# Nanobody variants against a DUF5659 domain-containing protein

The target was a DUF5659 domain-containing protein from unclassified Candidatus Dependentiae.

Target sequence (possibly one domain of the protein): MQCQYYQAIVDVPHTWFVCGILRNEDNLVFERTLETDPRILEFFVTAEQEAEFLDLMHYFISCGYLESLQKMENRLCC

Starting nanobody (both chains numbered sequentially): QVQLVESGGGLVQAGGTLKLSCAASGSMSSMSYTAWYRQAPGKQRELVASIIIDGFIRYADSVKGRFTISKDNAENTLYLRMNSLKPEDTAVYYCKALYIDYHGQEPYWGQGTQVTVSS

Modelled complex:
């Protein structure tokens, strides 16, 4: 399975809010907090959904819920 | 407690128009996620359209350009305007709202309204 991998810094009081929304959106993204730093969210998204995912992430950034969104090399096969 | 009540379903000929309404007993502006889902006989429930917060709208590919989701926070009502209806749109349509606050992240569902599109 080929996935694109992103990390972002979350506004910590809104972590549950962001995650709650994403868990209720069908077939867009899998997210989790980084084990070593809970201020960071990891995102796994298919190439097919990547454009729509980025639109939503930029929307969350405009709301102040996320910052520093970075695409990174996928260290896991998804 | 939030209650969601759908209305506006019915029988319509292909090419027709319907407008679904979902009245909420709670404040629509406090709902972080509102959506329409549908379920045809023998199929899984699927997303039709969603509004995240008040500004991010998403549509299923099969309805894009034909359906319009909107909400009216003053009337506490979520809408789905369905144009150019096809027999494939026949399903029970459900309203979904997510209330994310100190009570948790529990989604609320309506009881559904039947839409039948005849050829």
């Amino acid at each position: 399975m080929q996935c694109q991998y992103y990390q972002a810094i979350v506004d910590v009081p809104h972590t549950w809010f962001v995650c709650g929304i994403l868990r209720n959106e069908d077939n867009l993204v899998f997210e989790r907090t980084l084990e070593t730093d809970p201020r960071i969210l990891e995102f796994f998204v298919t190439a097919e959904q990547e454009a729509e995912f980025l639109d939503l992430m930029h929307y969350f950034i405009s709301c102040g819920y996320l910052e520093s969104l970075q695409k990174m090399e996928n260290r896991l096969c998804c | 407690q939030v209650q969601l009540v759908e209305s506006g379903g019915g029988l319509v000929q292909a090419g027709g128009t319907l407008k679904l309404s979902c009245a909420a007993s709670g404040s629509m502006s406090s709902m972080s996620y509102t959506a329409w889902y549908r379920q045809a006989p023998g199929k899984q429930r699927e997303l039709v359209a969603s509004i995240i917060i008040d500004g991010f709208i998403r549509y299923a590919d099969s309805v894009k350009g034909r359906f319009t989701i909107s909400k009216d926070n003053a009337e506490n009502t979520l809408y789905l305007r369905m144009n150019s209806l096809k027999p494939e749109d026949t399903a029970v349509y459900y309203c979904k709202a997510l209330y994310i606050d100190y009570h948790g992240q529990e989604p609320y569902w309506g009881q559904g309204t039947q839409v039948t599109v005849s050829s």

All structures and effects on binding described here were computed rather than measured, each verdict reflecting how a predicted interface was rated.

## Mutant 1

The nanobody received three mutations: isoleucine 52 to leucine and aspartate 54 to asparagine in CDR2, and isoleucine 100 to proline in CDR3. Ile52 had rested on target Ile21, Glu25 and Leu56, Asp54 had grazed Tyr59, and Ile100 had covered Trp16, Phe17 and Gly20.

The set was predicted to be very harmful, so the starting design remained the parent. No reliable binding pose emerged. Proline may have distorted CDR3, although its effect could not be separated from the others.

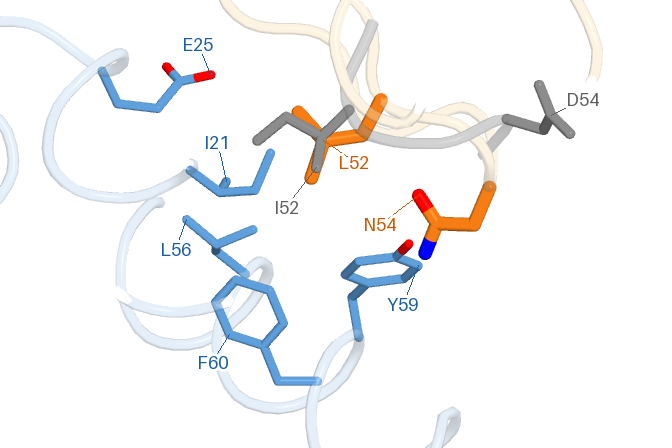
Isoleucine 52 to leucine and aspartate 54 to asparagine, with old side chains in gray, new ones in orange, and target Ile21, Glu25, Leu56 and Tyr59 in blue. The close-ups each come from a single predicted structure, whose polar contacts are dashed; the text follows the consensus of the predictions, so the two can differ.

## Mutant 2

Both mutations lay in CDR2: isoleucine 53 to arginine and glycine 55 to glutamate. Ile53 had touched target Phe17, Tyr59 and Tyr65, while the Gly55 backbone had hydrogen-bonded to Tyr59.

This mutant was superior by the score and became the parent. Arg53 stayed against target Phe17 and Tyr65, adding a hydrogen bond to the latter, and Glu55 both lay against Tyr59 and hydrogen-bonded to it. These additions may have outweighed losses elsewhere, including the bond from binder Ser50 to target Glu25.

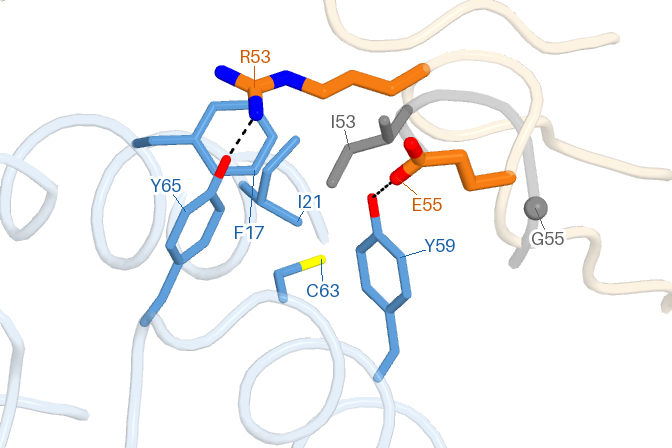
Isoleucine 53 to arginine and glycine 55 to glutamate, with target Phe17, Tyr59 and Tyr65.

## Mutant 3

Phenylalanine 56 to glutamate in CDR2 was paired with isoleucine 100 to tyrosine. Phe56 had lain across target Asp55, Leu56 and Tyr59, and Ile100 across Trp16, Phe17, Gly20 and Ile21.

Binding was predicted to weaken greatly. Glu56 kept only target Tyr59, and Tyr100 only Trp16. A charge at the first site and a bulky ring at the second probably fitted these largely nonpolar helical surfaces poorly.

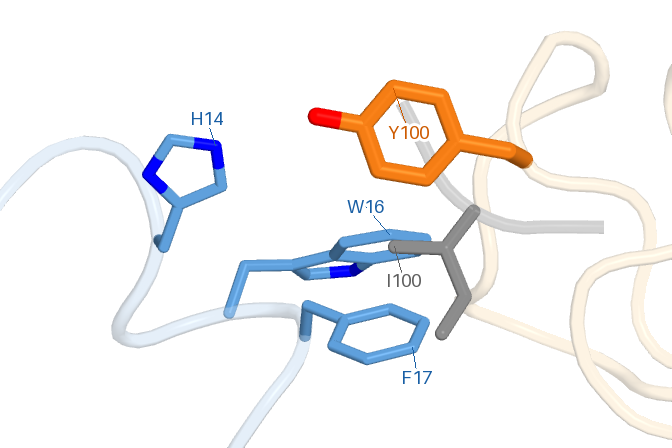
Isoleucine 100 to tyrosine near target His14, Trp16 and Phe17, with the parent overlaid on the new pose.

## Mutant 4

Two CDR2 neighbors changed, glutamate 55 to arginine and phenylalanine 56 to aspartate. Both had contacted target Tyr59, and Phe56 had also reached target Asp55 and Leu56.

By the score, the mutant was far inferior to the parent. It could not be placed reliably on the target. A plausible cause was the exchange of an aromatic ring for a short acid beside the target's own Asp55.

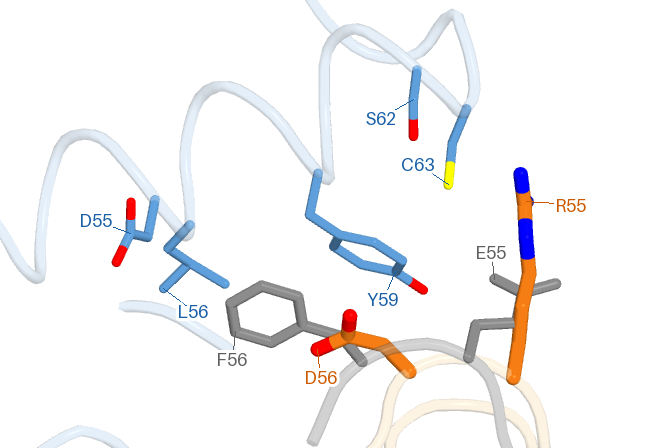
Glutamate 55 to arginine and phenylalanine 56 to aspartate, with target Asp55, Leu56 and Tyr59.

## Mutant 5

Here glutamate 55 to arginine accompanied arginine 58 to phenylalanine, also in CDR2. Glu55 had hydrogen-bonded to target Tyr59, and Arg58 had formed salt bridges with target Glu25 and Glu52.

The pair was predicted to weaken binding severely, and the pose was left uncertain. Phenylalanine cannot balance two negative charges, which made the loss of Arg58 the likelier cause.

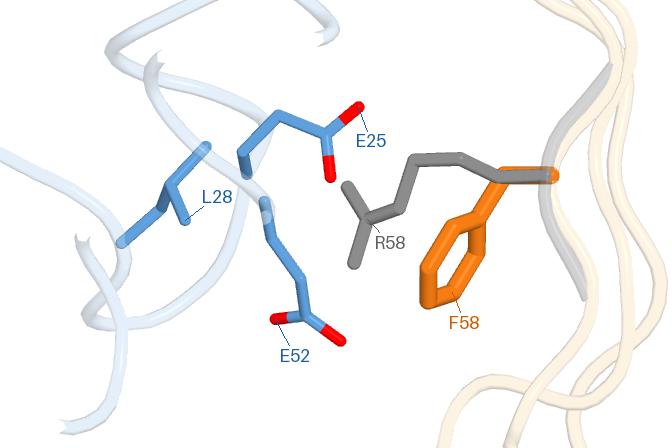
Arginine 58 to phenylalanine, overlaid on the parent's pose, with target Glu25, Leu28 and Glu52.

## Mutant 6

The mutations were glutamate 55 to tryptophan and phenylalanine 56 to histidine. Glu55 had bonded to target Tyr59, while Phe56 had covered target Asp55, Leu56 and Tyr59.

Together they were predicted to be harmful. His56 kept all three neighbors and added a hydrogen bond to target Asp55. Trp55 touched Tyr59 without bonding to it, and binder Arg53 lost its bond to target Tyr65. Keeping a ring at position 56 perhaps limited the damage.

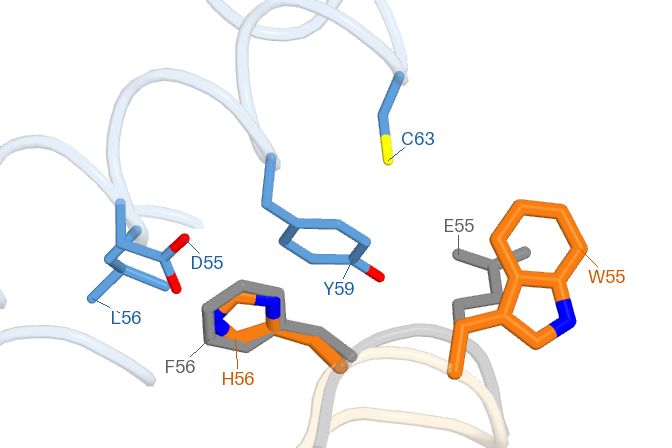
Glutamate 55 to tryptophan and phenylalanine 56 to histidine, with target Asp55, Leu56 and Tyr59.

## Mutant 7

Tyrosine 33 to leucine in CDR1 was combined with a return of arginine 53 to isoleucine. In the parent, Tyr33 had leaned on target Ile21 and Asn24, and Arg53 had touched Phe17 and hydrogen-bonded to Tyr65.

The combination was predicted to strengthen binding and was carried forward. Leu33 met target Asn24 and Glu25, and Ile53 met Tyr59. The binder's framework residues Tyr37 and Leu47 gained contact with target Asp26, Tyr37 with a hydrogen bond, although binder Ile52 lost nonpolar contacts. The smaller residue at 33 may have let the framework approach the target's loop.

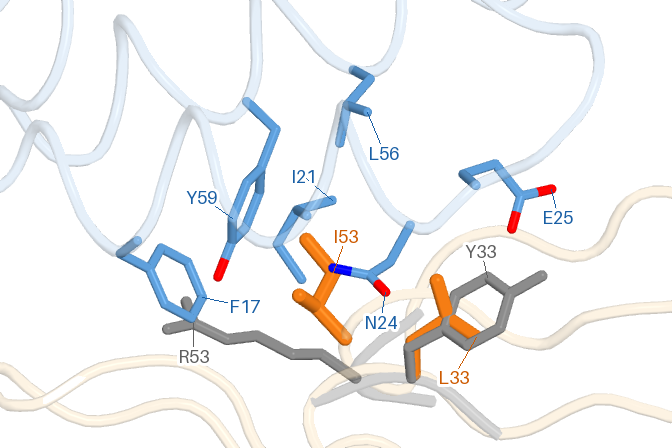
Tyrosine 33 to leucine and arginine 53 to isoleucine near target Ile21, Asn24, Glu25 and Tyr59, with the previous parent overlaid on the new pose.

## Mutant 8

This mutant carried glutamate 55 to leucine and, in CDR3, leucine 98 to serine. Glu55 had rested against target Tyr59, and Leu98 against target Asn24.

It was far inferior by the score and gave no dependable pose. Serine may have been too small to fill the space beside Asn24, though the mutation at 55 could also have contributed.

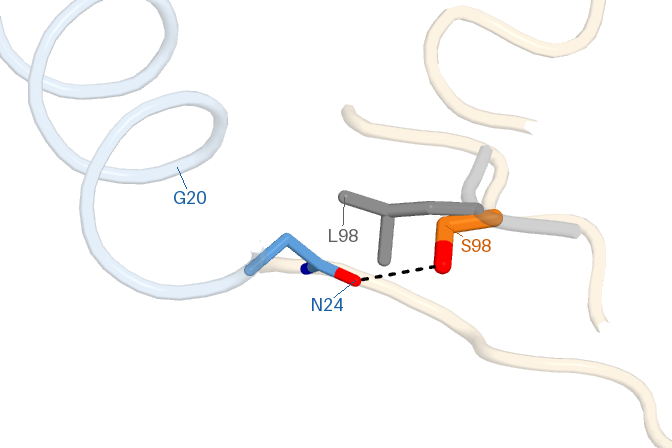
Leucine 98 to serine, with target Gly20 and Asn24.

## Mutant 9

CDR2 took three mutations: serine 50 to aspartate, isoleucine 52 to tyrosine and isoleucine 57 to valine. Ser50 had hydrogen-bonded to target Glu25, Ile52 had touched the same residue, and Ile57 had only brushed target Glu52.

A large weakening of binding was predicted, with no trustworthy arrangement of the complex. Aspartate may have repelled Glu25, and tyrosine may have crowded it.

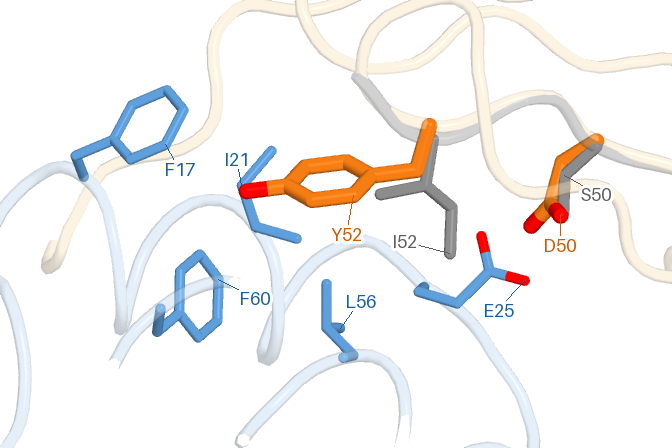
Serine 50 to aspartate and isoleucine 52 to tyrosine, overlaid on the parent's pose, with target Phe17, Ile21, Glu25 and Leu56.

## Mutant 10

Glutamate 55 to arginine came with leucine 98 to valine and isoleucine 100 to leucine. Glu55 had contacted target Tyr59, Leu98 had contacted Asn24, and Ile100 had spanned Trp16, Phe17, Gly20 and Ile21.

These mutations were predicted to be helpful, and all three passed into the new parent. Each residue kept its predecessor's partners, so the contacts did not explain the gain. Arg55 was tolerated here, which suggested that positions 56 and 58 lay behind the losses in mutants 4 and 5.

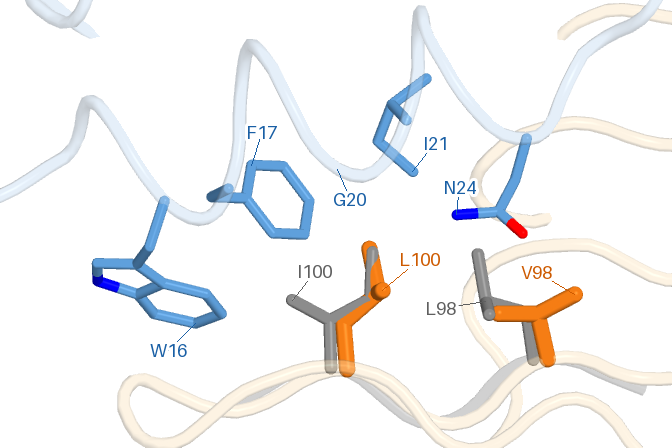
Leucine 98 to valine and isoleucine 100 to leucine, with target Trp16, Phe17, Gly20, Ile21 and Asn24.

## Mutant 11

Two aromatic mutations were made, isoleucine 52 to tyrosine and leucine 100 to tyrosine. Ile52 had sat against target Glu25, and Leu100 against Trp16, Phe17, Gly20 and Ile21.

The pair was predicted to be very harmful, and the nanobody's placement was unresolved. Each tyrosine had already appeared in a far inferior mutant, consistent with limited room at these sites, but neither was tested alone.

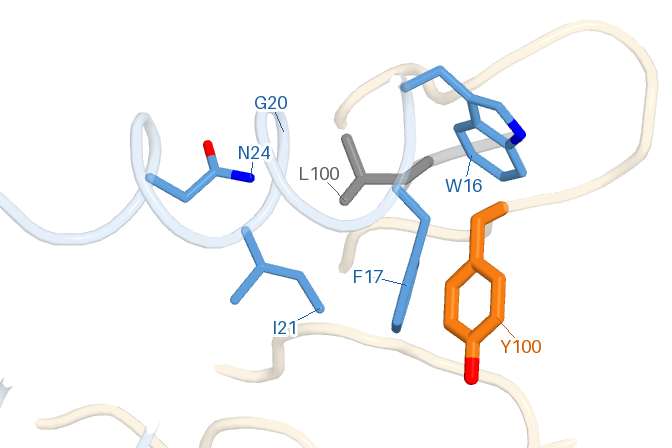
Leucine 100 to tyrosine, with target Trp16, Phe17, Gly20 and Ile21.

## Mutant 12

Leucine 33 to arginine was paired with arginine 58 to leucine. Leu33 had touched target Ile21, Asn24 and Glu25. Arg58 had formed salt bridges with target Glu25 and Glu52, lain against Leu28, and hydrogen-bonded to Gln49 and the backbone of Asp26 and Asn27.

Predicted binding weakened sharply. Arg33 touched only target Asn24, and Leu58 only Glu52. A new salt bridge from binder Lys96 to target Glu25 apparently could not replace the network around Arg58.

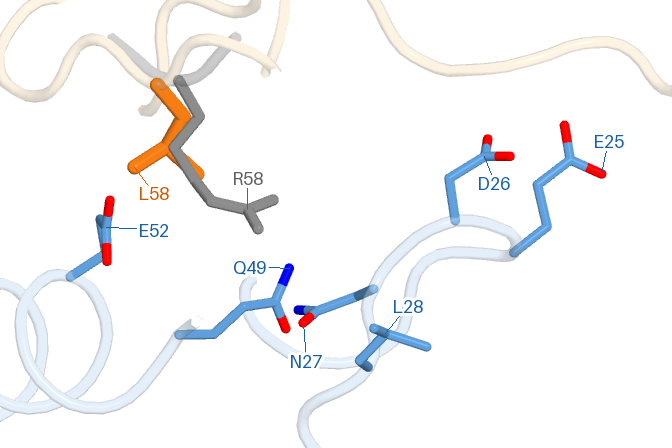
Arginine 58 to leucine, with target Glu25, Asp26, Asn27, Leu28, Gln49 and Glu52.

## Mutant 13

The mutations were arginine 58 to tyrosine and, in CDR3, tyrosine 102 to leucine. Arg58 had linked the target's Glu25 to Leu28 loop with Gln49 and Glu52, while Tyr102 had rested on target Trp16.

The result was far inferior by the score. Tyr58 touched target Leu28 and Glu52 and hydrogen-bonded to the latter's backbone, but the salt bridges were gone. Since Leu102 still met Trp16, the missing positive charge was the more likely cause.

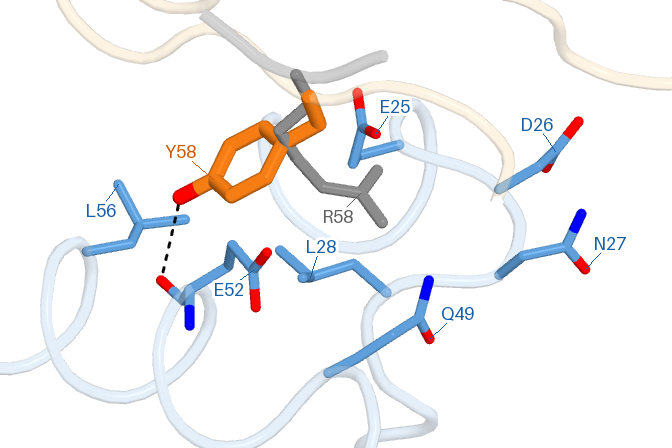
Arginine 58 to tyrosine, with target Glu25, Leu28, Gln49 and Glu52.

## Mutant 14

Phenylalanine 56 to leucine was joined by glutamine 105 to glycine in CDR3. Phe56 had covered target Asp55, Leu56 and Tyr59, and Gln105 had hydrogen-bonded to target Asn24.

This pair was predicted to weaken binding. The new leucine touched only target Glu52, and Gly105 scarcely reached Asn24. Binder Arg55 gained a salt bridge to target Asp55, but binder Asp61 came near the similarly charged target Glu48. The lost ring and hydrogen bond could both have mattered.

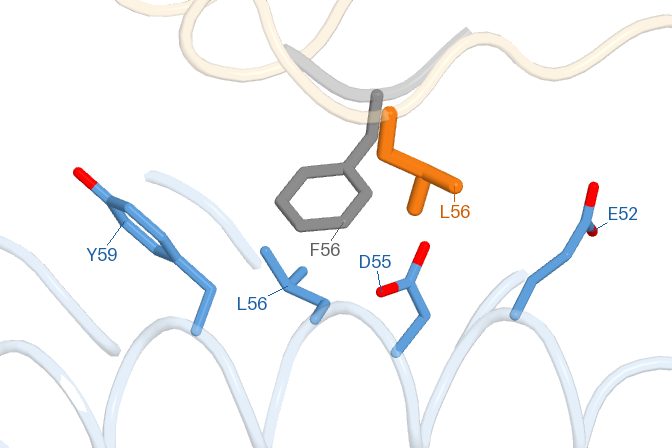
Phenylalanine 56 to leucine, with target Glu52, Asp55, Leu56 and Tyr59.

## Mutant 15

Each CDR received a mutation: leucine 33 to lysine, isoleucine 53 to tryptophan and valine 98 to threonine. Leu33 had contacted target Ile21, Asn24 and Glu25, Ile53 had nestled among Phe17, Ile21, Tyr59 and Phe60, and Val98 had touched Asn24.

The three were predicted to be strongly harmful, and no credible pose was obtained. Tryptophan may have overfilled the nonpolar site around position 53, though the two polar replacements could share the blame.

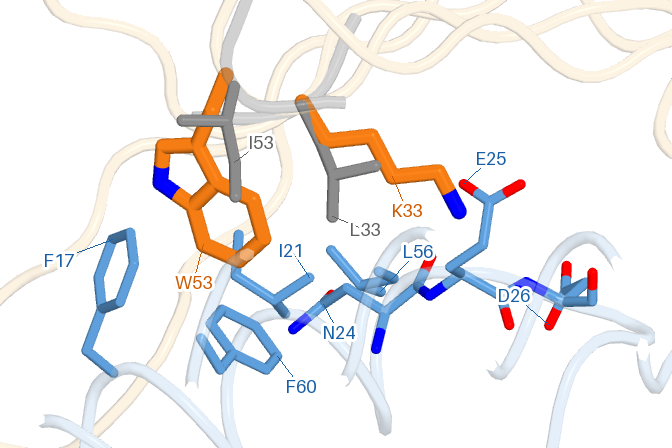
Leucine 33 to lysine and isoleucine 53 to tryptophan, overlaid on the parent's pose, with target Phe17, Ile21, Asn24, Glu25 and Phe60.

## Mutant 16

Phenylalanine 56 to leucine was combined with leucine 100 to threonine. Phe56 had lain on target Asp55, Leu56 and Tyr59, and Leu100 on target Trp16, Phe17, Gly20 and Ile21.

By the score, this mutant was far inferior. The leucine at 56 again reached only target Glu52, while Thr100 kept only Phe17. The drop was larger than in mutant 14, plausibly because nonpolar contact shrank on both target helices at once.

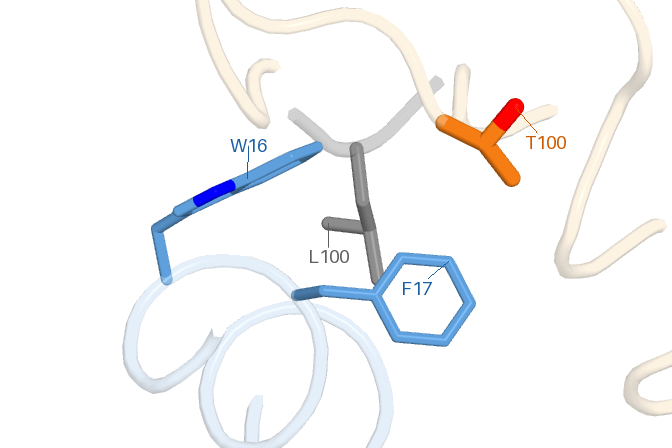
Leucine 100 to threonine near target Trp16 and Phe17, with the parent overlaid on the new pose.

## The best design and what the predictions favored

Mutant 10 was the best overall, far superior to the start by the score and with a confidently predicted interface. Its net mutations were tyrosine 33 to leucine, glycine 55 to arginine, leucine 98 to valine and isoleucine 100 to leucine.

Final sequence: QVQLVESGGGLVQAGGTLKLSCAASGSMSSMSLTAWYRQAPGKQRELVASIIIDRFIRYADSVKGRFTISKDNAENTLYLRMNSLKPEDTAVYYCKAVYLDYHGQEPYWGQGTQVTVSS

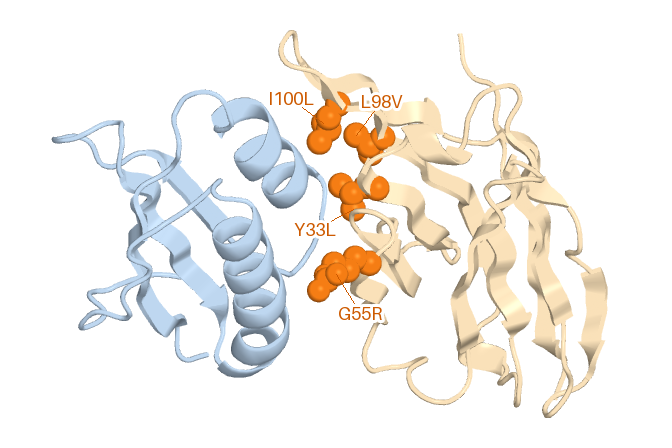
The final complex, with the target in pale blue, the nanobody in pale orange and the side chains that differ from the start as orange spheres.

Mutations always came in groups, so preferences at single positions remained inferences. The predictions favored three main anchors on the binder: arginine at 58 between target Glu25 and Glu52, phenylalanine at 56 over target Asp55, Leu56 and Tyr59, and leucine or isoleucine at 100 on target Trp16, Phe17, Gly20 and Ile21.

Around these anchors, they favored medium-sized aliphatic side chains at binder positions 33, 52, 53 and 98, although arginine was also accommodated at 53. Hydrogen bonds from binder Tyr37, Ser50 and Gln105 reached target Asp26, Glu25 and Asn24, respectively. Binder position 55 accepted either charge.

The predictions argued against removing the binder's charge at 58, replacing the phenylalanine at 56 (especially with an acid), and putting proline, threonine or tyrosine at 100. With less certainty, they also disfavored large aromatics at 52 or 53, an acid at 50, a positive charge at 33 and small polar residues at 98.